Today's target is a flavin reductase like domain-containing protein from Bacteria, and the sequence we work with may be one domain of a longer protein. Flavin reductases, as a family, use a nicotinamide cofactor to reduce flavins. Here is the chain.

Target sequence: MKIEIGKDFPQCFIPSYPEEFKLFSHFETTARIPTVLLAIITWKENGKPNVCFHAWSCFHGDKIAFFAVMGNLYQHTHTYANIQREKCFCINFLPISYYDKLIDTINHNNYEADEFSVGKFALINAKTIHAPMIQEAFINMECTLKETLDLSGAGITAMMIGQVPHISVEEEYAQGYEKRYGKDGFMMLVPGPQDLKTGEPNQSAIATINIEKYD

Against it we have a minibinder of 90 residues, a small protein with a helix and a handful of strands.

Starting binder sequence: GMPSVEMKISPKDMSKKLKKLMKNEDLRVAFANPKFDPQHPGSTVYDMVVSAGGEEYLAVAVVNKKTNEAVLYGGKDMPDDVFDALAKAL

Nobody has tested any of this at the bench: the structures are modelled, and every effect on binding I mention is a model's prediction.

Let me show you how the starting design sits. One face of the binder meets the target's segment from Ser16 to Phe24. There, binder Met22, on the helix, rests against target Tyr17, and binder Arg28, on strand 2, forms a salt bridge with target Glu19. Further along strand 2, binder Phe31 makes a backbone hydrogen bond to Tyr17. Then comes a long binder loop, roughly residues 33 to 42, which reaches target Phe53, Leu189, Tyr74, His76 and the helix residues Ile103 and Ile106. On the far side, binder Leu58 and Val60 cover target Ala154 and Ile156. So it is a broad, mixed surface: greasy patches, several aromatic rings and a few acids.

In each round we change the working design, compare the result with it, and keep the change only if the prediction improves.

The first round has one mutation, alanine 32 to tryptophan, on strand 2. The complex between the target and this variant is predicted to bind more tightly than the starting design, so tryptophan 32 is carried forward. The old alanine touches target Phe24. The tryptophan still does, and it reaches Ser25 as well. A plausible reason is simply size: a large aromatic side chain can bury more surface beside a phenylalanine than a methyl group can.

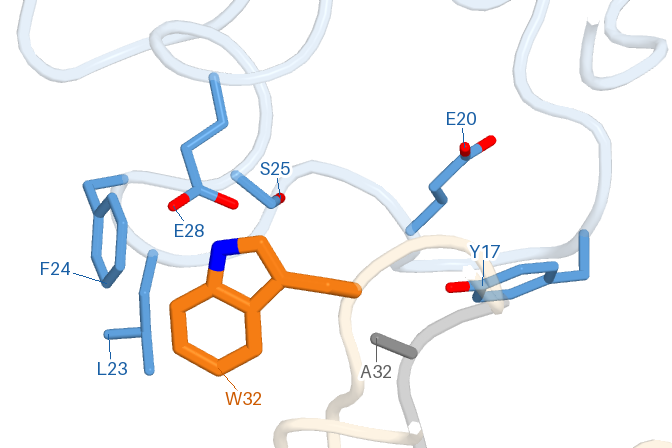
Alanine 32 to tryptophan, with the old side chain in gray, the new one in orange and target residues including Leu23, Phe24 and Ser25 in blue. In every panel, a dashed line is a polar contact in that particular model; the text counts only contacts that most of the models share.

Next, a neighbor on the same strand: alanine 30 to tryptophan. With this mutation, the hold of the binder on the target is predicted to loosen greatly, and the working design stays as it was. Alanine 30 has no lasting contact with the target at this point. For the tryptophan, the model gives no placement we can trust, so the contacts can't tell us why it fails. Bulk that the surroundings can't accommodate is one possibility.

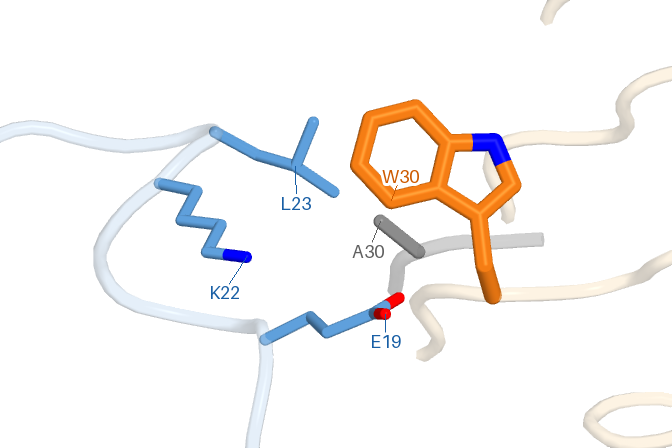
Alanine 30 to tryptophan, near target Glu19, Lys22 and Leu23.

The third round has three mutations together: alanine 30 to tryptophan again, glycine 42 to asparagine in the long loop, and leucine 58 to histidine on strand 4. Against the target, this variant is predicted to perform far worse than the working design, and none of it is kept. Before the change, leucine 58 lies against target Ala154 and Ile156, while positions 30 and 42 have no steady partner. Afterward there is again no reliable pose. Tryptophan 30 has already done badly alone, but we can't say what the other two contribute.

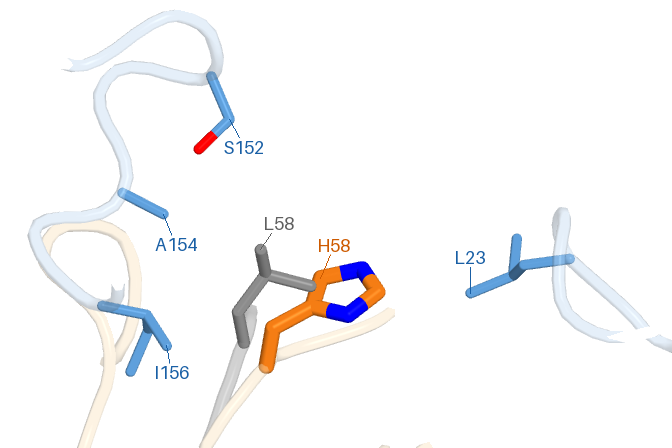
Leucine 58 to histidine, laid onto the earlier design's pose, near target Ala154 and Ile156.

Now three more: methionine 22 to phenylalanine on the helix, aspartate 37 to glutamate in the loop, and leucine 58 to histidine once more. The model expects this combination to boost binding, and by a large margin, so all three enter the working design. Phenylalanine 22 touches target Tyr17, as methionine did, and adds Pro18 and Glu19. Glutamate 37 stays against Tyr74, and histidine 58 keeps Ala154 and Ile156. The binder also shifts, losing a salt bridge from its Lys35 to target Glu28 along the way. An aromatic ring suits the Tyr17 and Pro18 patch, which may be part of the story, but the three mutations can't be separated here.

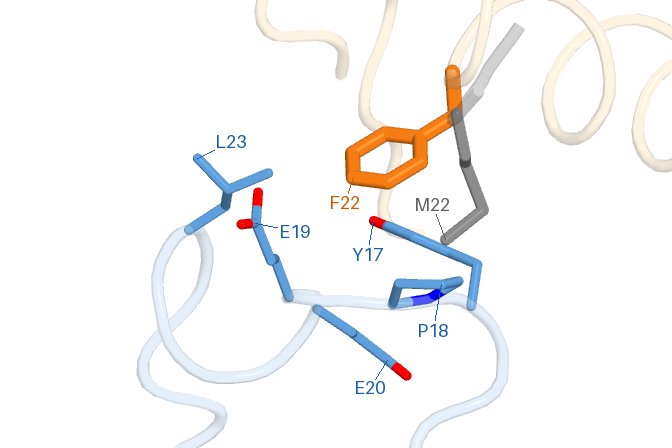
Methionine 22 to phenylalanine, beside target Tyr17, Pro18 and Glu19.

We stay in the long loop for the next round: lysine 35 to tryptophan, proline 38 to valine and glutamine 39 to asparagine. The complex with this variant is predicted to bind far less tightly than the working design, which stands unchanged. Lysine 35 gives up target Pro201, and proline 38 gives up Phe53 and Leu189. Glutamine 39 had hydrogen bonds to the backbone of Asn72 and Tyr74; the asparagine only grazes Tyr74. Asparagine is one carbon shorter, so it may not reach. The whole pose moves, though, and the blame is shared.

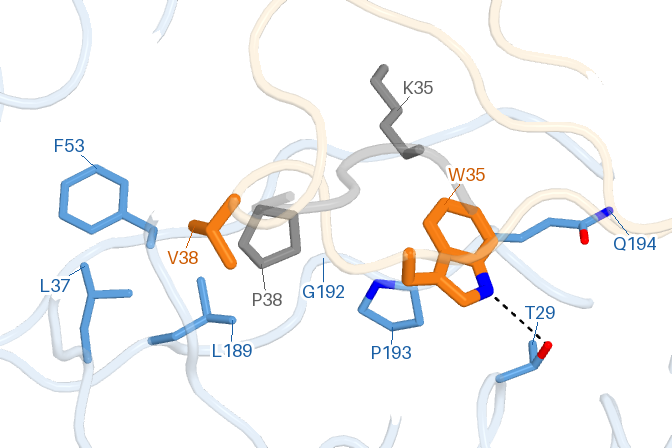
Lysine 35 to tryptophan and proline 38 to valine, with the old binder laid onto the new pose, near target Phe53, Leu189 and Pro193.

Another trio follows: tryptophan 32 to leucine, lysine 35 to asparagine, and tyrosine 73, on strand 5, to tryptophan. With these, the hold on the target is predicted to be about unchanged, and the working design stays. Leucine 32 keeps target Phe24 and Glu28 but loses Thr29 and a hydrogen bond to Glu28. Asparagine 35 trades Pro201 for hydrogen bonds to Ser204 and to the backbone of Gly192. Tryptophan 73 stays on His76, as tyrosine did. Losses and gains may roughly cancel, or each change may matter little.

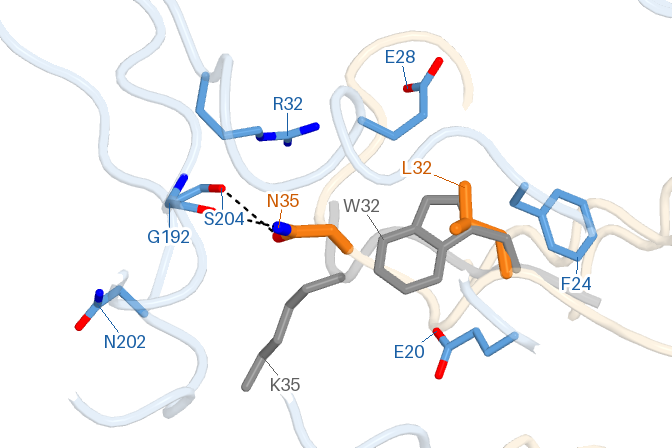
Tryptophan 32 to leucine and lysine 35 to asparagine, near target Phe24, Glu28, Gly192 and Ser204.

The next round has phenylalanine 22 to arginine, arginine 28 to asparagine and glutamate 37 to asparagine. Against the target, this variant is predicted to perform far worse than the working design, and it is set aside. Arginine 22 has only faint contact with target Tyr17 and Glu19, and the Pro18 contact is gone. Asparagine 28 has no steady contact at all, while asparagine 37 does gain a hydrogen bond to Tyr74. The likeliest loss to point to is the salt bridge from arginine 28 to Glu19, since asparagine carries no charge to replace it.

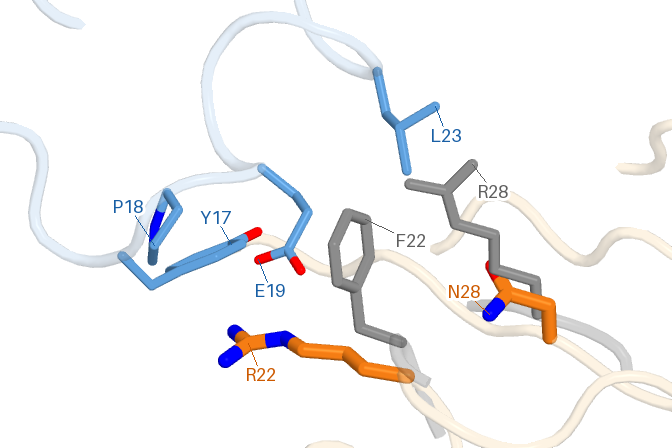
Phenylalanine 22 to arginine and arginine 28 to asparagine, near target Tyr17, Pro18 and Glu19.

Here the mutations are spread out: tryptophan 32 to isoleucine, proline 38 to tryptophan, and valine 60, on strand 4, to tryptophan. The combination is predicted to compromise binding severely, so the working design holds. Before the change, proline 38 sits on target Phe53 and Leu189, and valine 60 meets Tyr74, His76 and Ile156. The new pose isn't trustworthy, so there are no new contacts to read. Two much larger side chains in already occupied places could well clash, but that is a guess.

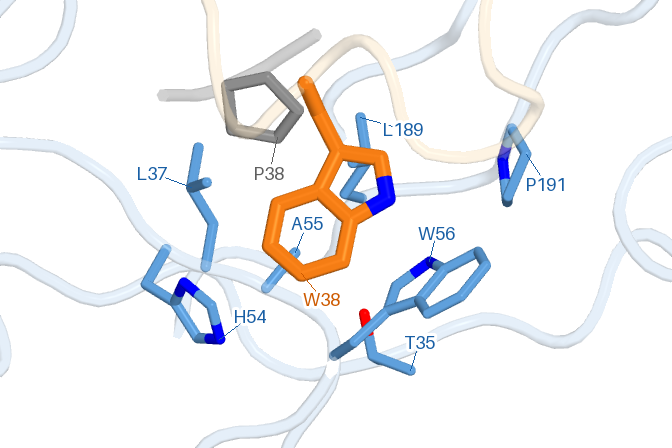
Proline 38 to tryptophan, laid onto the earlier design's pose, near target Leu37, His54 and Leu189.

A single mutation now, methionine 48 to leucine, on strand 3. The complex with this variant is predicted to bind about as tightly as the working design, and we don't adopt it. Neither side chain has a steady contact with the target. Exchanging one greasy residue for another, away from the interface, would be expected to do little.

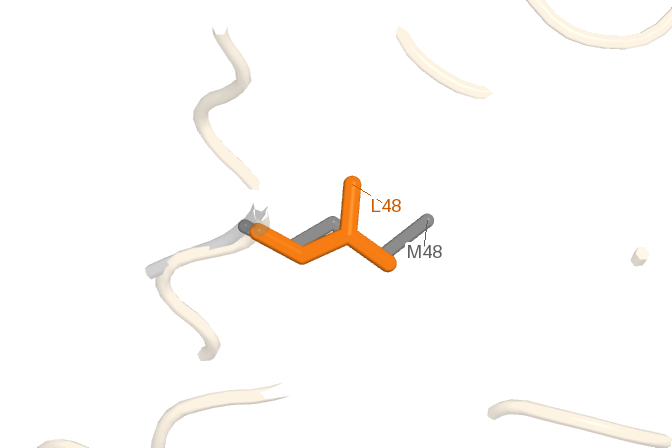
Methionine 48 to leucine, with no target residue close enough to be drawn.

Back to the contact surface with tryptophan 32 to glutamate, lysine 35 to tyrosine, and alanine 59, on strand 4, to valine. With these, the binder's hold is predicted to loosen, and the working design stays. Glutamate 32 keeps target Phe24 but loses Glu28 and Thr29. Tyrosine 35 leaves Pro201 and finds the target's Arg32, with a hydrogen bond. Position 59 makes only slight contact with Ile156 either way. An acid placed near the target's Glu28 may be repelled, though three changes are mixed together.

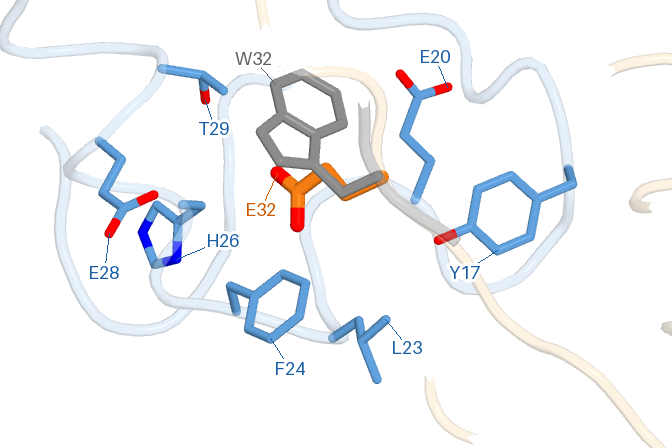
Tryptophan 32 to glutamate, near target Phe24, Glu28 and Thr29.

The following round has tryptophan 32 to glutamate by itself. Against the target, it is predicted to perform far worse than the working design, which we keep. Tryptophan 32 touches Phe24 and Thr29 and hydrogen-bonds Glu28; the glutamate has no dependable pose to compare. Like charges near Glu28 remain a reasonable suspicion. Now the mutation stands alone, so the predicted loss belongs to it.

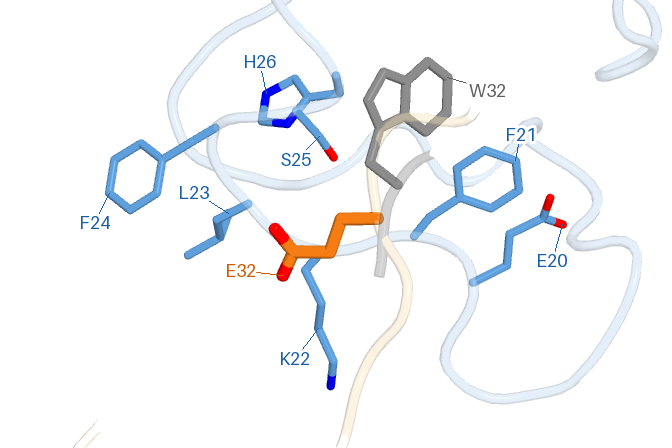
Tryptophan 32 to glutamate as a single change, near target Leu23, Phe24 and Ser25.

Same position, different residue: tryptophan 32 to alanine. This mutation is predicted to be roughly neutral, and the working design keeps its tryptophan. Alanine still touches Phe24, but Glu28 and Thr29 are lost. That is a surprise after the first round, where the reverse change helped. The rest of the binder has changed since then, so the value of tryptophan here seems to depend on its surroundings, and the contacts don't say how.

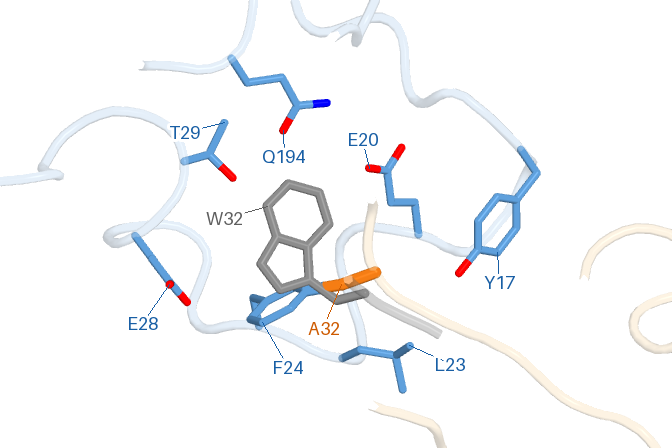
Tryptophan 32 to alanine, near target Phe24, Glu28 and Thr29.

Three places at once: lysine 19, on the helix, to tyrosine, lysine 35 to leucine, and tyrosine 73 to histidine. The complex with this variant is predicted to bind far less tightly than the working design, and nothing carries over. Lysine 19 had only a light touch on target Ser16, lysine 35 lay on Pro201 and tyrosine 73 on His76. The new pose is too uncertain to interpret, so I can't assign the loss to any one of them.

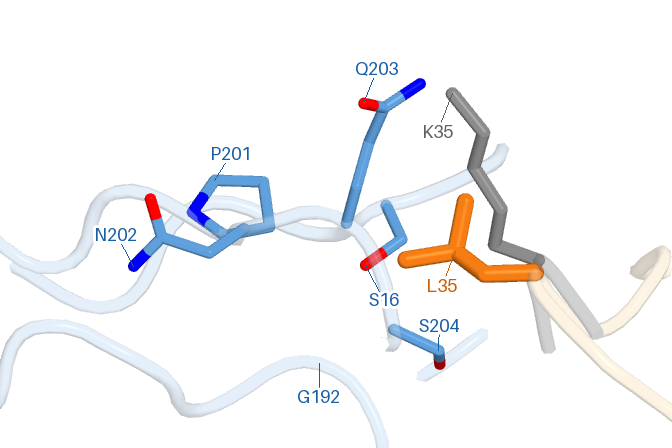
Lysine 35 to leucine, near target Gly192, Pro201 and Ser204.

Next come glutamine 39 to glutamate, glycine 42 to asparagine, and histidine 58 back to leucine. With this set, the hold on the target is predicted to loosen greatly, and the working design is untouched. Glutamine 39 had been hydrogen-bonding the backbone of Asn72 and Tyr74, glycine 42 made a backbone hydrogen bond to Asn107, and histidine 58 covered Ala154 and Ile156. No firm pose replaces them. Glutamate brings a negative charge where a neutral amide had been, which may hurt, but the set doesn't isolate it.

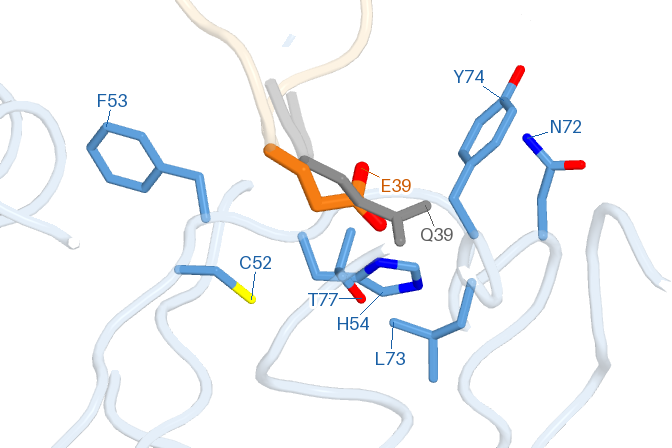
Glutamine 39 to glutamate, near target Asn72, Leu73 and Tyr74.

Now serine 4, on strand 1, to lysine, with alanine 30 to tryptophan and glycine 42 to asparagine. Against the target, this variant is predicted to perform better than the working design, and all three are carried forward. Tryptophan 30 now has a readable place, against target Glu19 and Leu23, and asparagine 42 keeps a hydrogen bond to Asn107. Lysine 4 has no steady contact. Tryptophan 30 failed twice before phenylalanine 22, glutamate 37 and histidine 58 were all in place, so context probably matters, though its share of this gain is unknown.

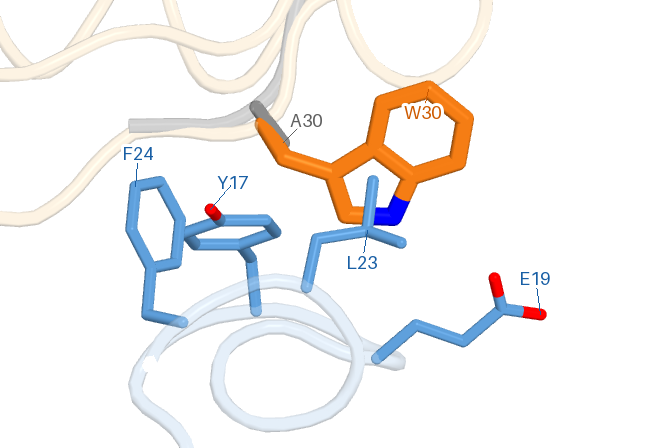
Alanine 30 to tryptophan, near target Tyr17, Glu19 and Leu23.

We turn to glutamate 37 to leucine, valine 45 to lysine and valine 49 to leucine, the last two on strand 3. The set is predicted to compromise binding badly, so the working design stays. Glutamate 37 and valine 45 both lie against target Tyr74, and valine 49 against Leu23 and Phe24. The replacement pose can't be relied on. Putting a charged lysine where a greasy valine sat is one plausible cost among three changes.

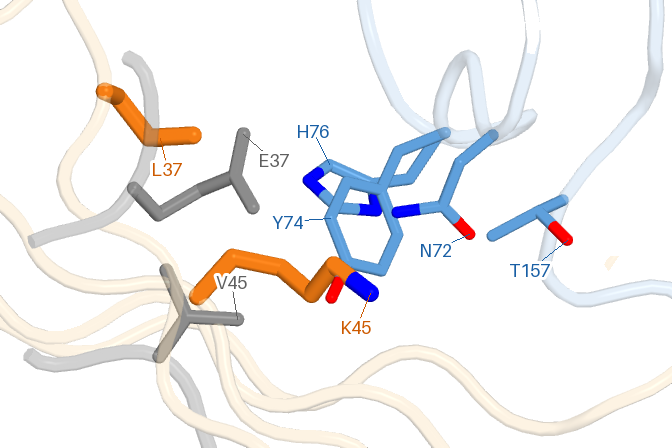
Glutamate 37 to leucine and valine 45 to lysine, laid onto the earlier design's pose, near target Asn72, Tyr74 and His76.

Another set: tryptophan 30 to alanine, tryptophan 32 to isoleucine and lysine 35 to proline. The complex with this variant is predicted to bind far less tightly than the working design, and we leave it behind. The two tryptophans together cover target Glu19, Leu23, Phe24, Glu28 and Thr29, and lysine 35 meets Pro201. With no solid new pose, the best inference is that much aromatic surface goes at once.

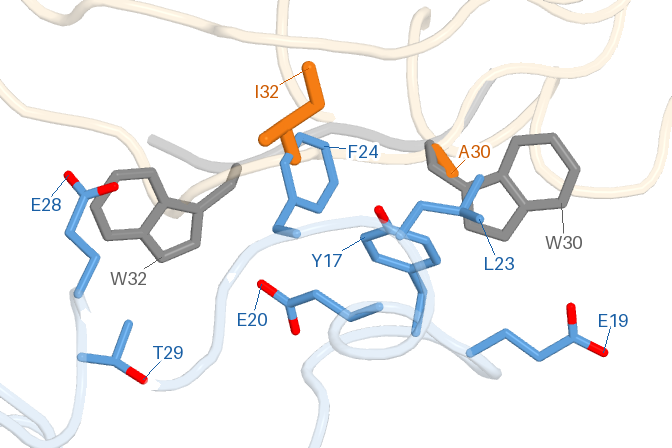
Tryptophan 30 to alanine and tryptophan 32 to isoleucine, laid onto the earlier design's pose, near target Glu19, Leu23, Phe24 and Glu28.

And then phenylalanine 31, on strand 2, to valine, with glutamate 37 to tryptophan and valine 49 to leucine. With these, the hold on the target is predicted to loosen greatly, and the working design is retained. The ring of phenylalanine 31 rests on target Tyr17, while its backbone hydrogen-bonds the same residue. Valine has no ring to offer Tyr17, which may contribute, but the new pose is unclear and the other two changes are in play.

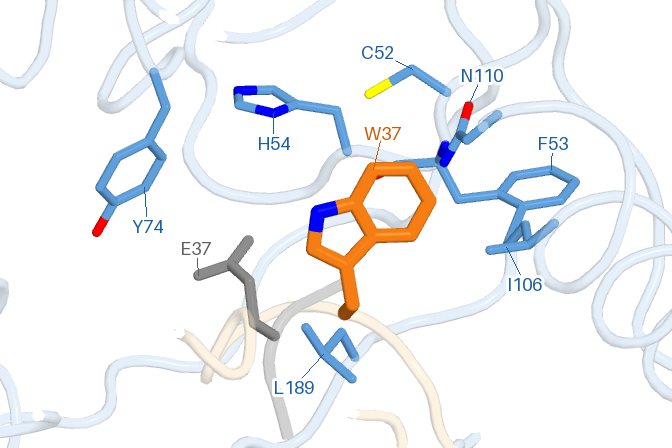
Glutamate 37 to tryptophan, near target Phe53, Tyr74 and Leu189.

That was the last round. The best design is therefore the one from the round that brought in lysine 4, tryptophan 30 and asparagine 42, on top of tryptophan 32, phenylalanine 22, glutamate 37 and histidine 58. It is predicted to bind far better than the starting design.

Final binder sequence: GMPKVEMKISPKDMSKKLKKLFKNEDLRVWFWNPKFEPQHPNSTVYDMVVSAGGEEYHAVAVVNKKTNEAVLYGGKDMPDDVFDALAKAL

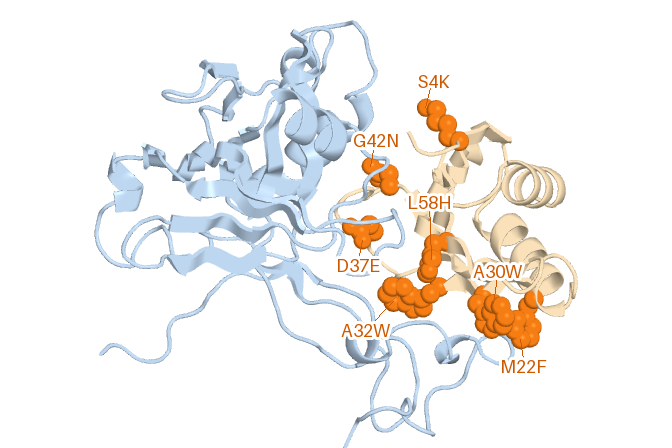
The whole final complex, with the target in pale blue, the binder in pale orange and the side chains that differ from the start as orange spheres.

So what does this target want from a binder, as far as the predictions go? Around target Tyr17, Pro18 and Leu23, they favor aromatic side chains. Phenylalanine 22 and tryptophan 30 both arrive in winning sets, and phenylalanine 31 is lost in a losing one. Tryptophan 30 comes with a warning, because it fails in the earlier background. Next to these, target Glu19 favors a positive partner, and arginine 28 supplies it.

Position 32, facing Phe24 and Glu28, is more forgiving than it first looks. Alanine does about as well as tryptophan in the later background, and leucine is tolerated in a mixed set. Isoleucine appears only in losing sets. The clear thing to avoid is glutamate, which loses even alone.

In the long loop, the predictions favor keeping proline 38 on Phe53 and Leu189, and glutamine 39, neutral and long enough to hydrogen-bond the backbone of Asn72 and Tyr74. Position 35 accepts lysine or, in a neutral set, asparagine; tryptophan, tyrosine, leucine and proline all sit in losing sets. Glutamate 37 is worth keeping too, since asparagine, leucine and tryptophan there only appear in sets that lose. Position 42 can be glycine or asparagine, with a hydrogen bond to Asn107 in the later designs.

Around Tyr74, His76 and Ile156, the predictions favor compact, greasy valines at 45 and 60, and an aromatic residue at 73, where tryptophan is tolerated alongside other changes. Valine 49 does a similar job against Leu23 and Phe24. Histidine 58 belongs to the best design, but it has been in both winning and losing sets, so its own value is still open. Most of these lessons come from mutations made together, and single changes at these positions would be the natural way to sharpen them.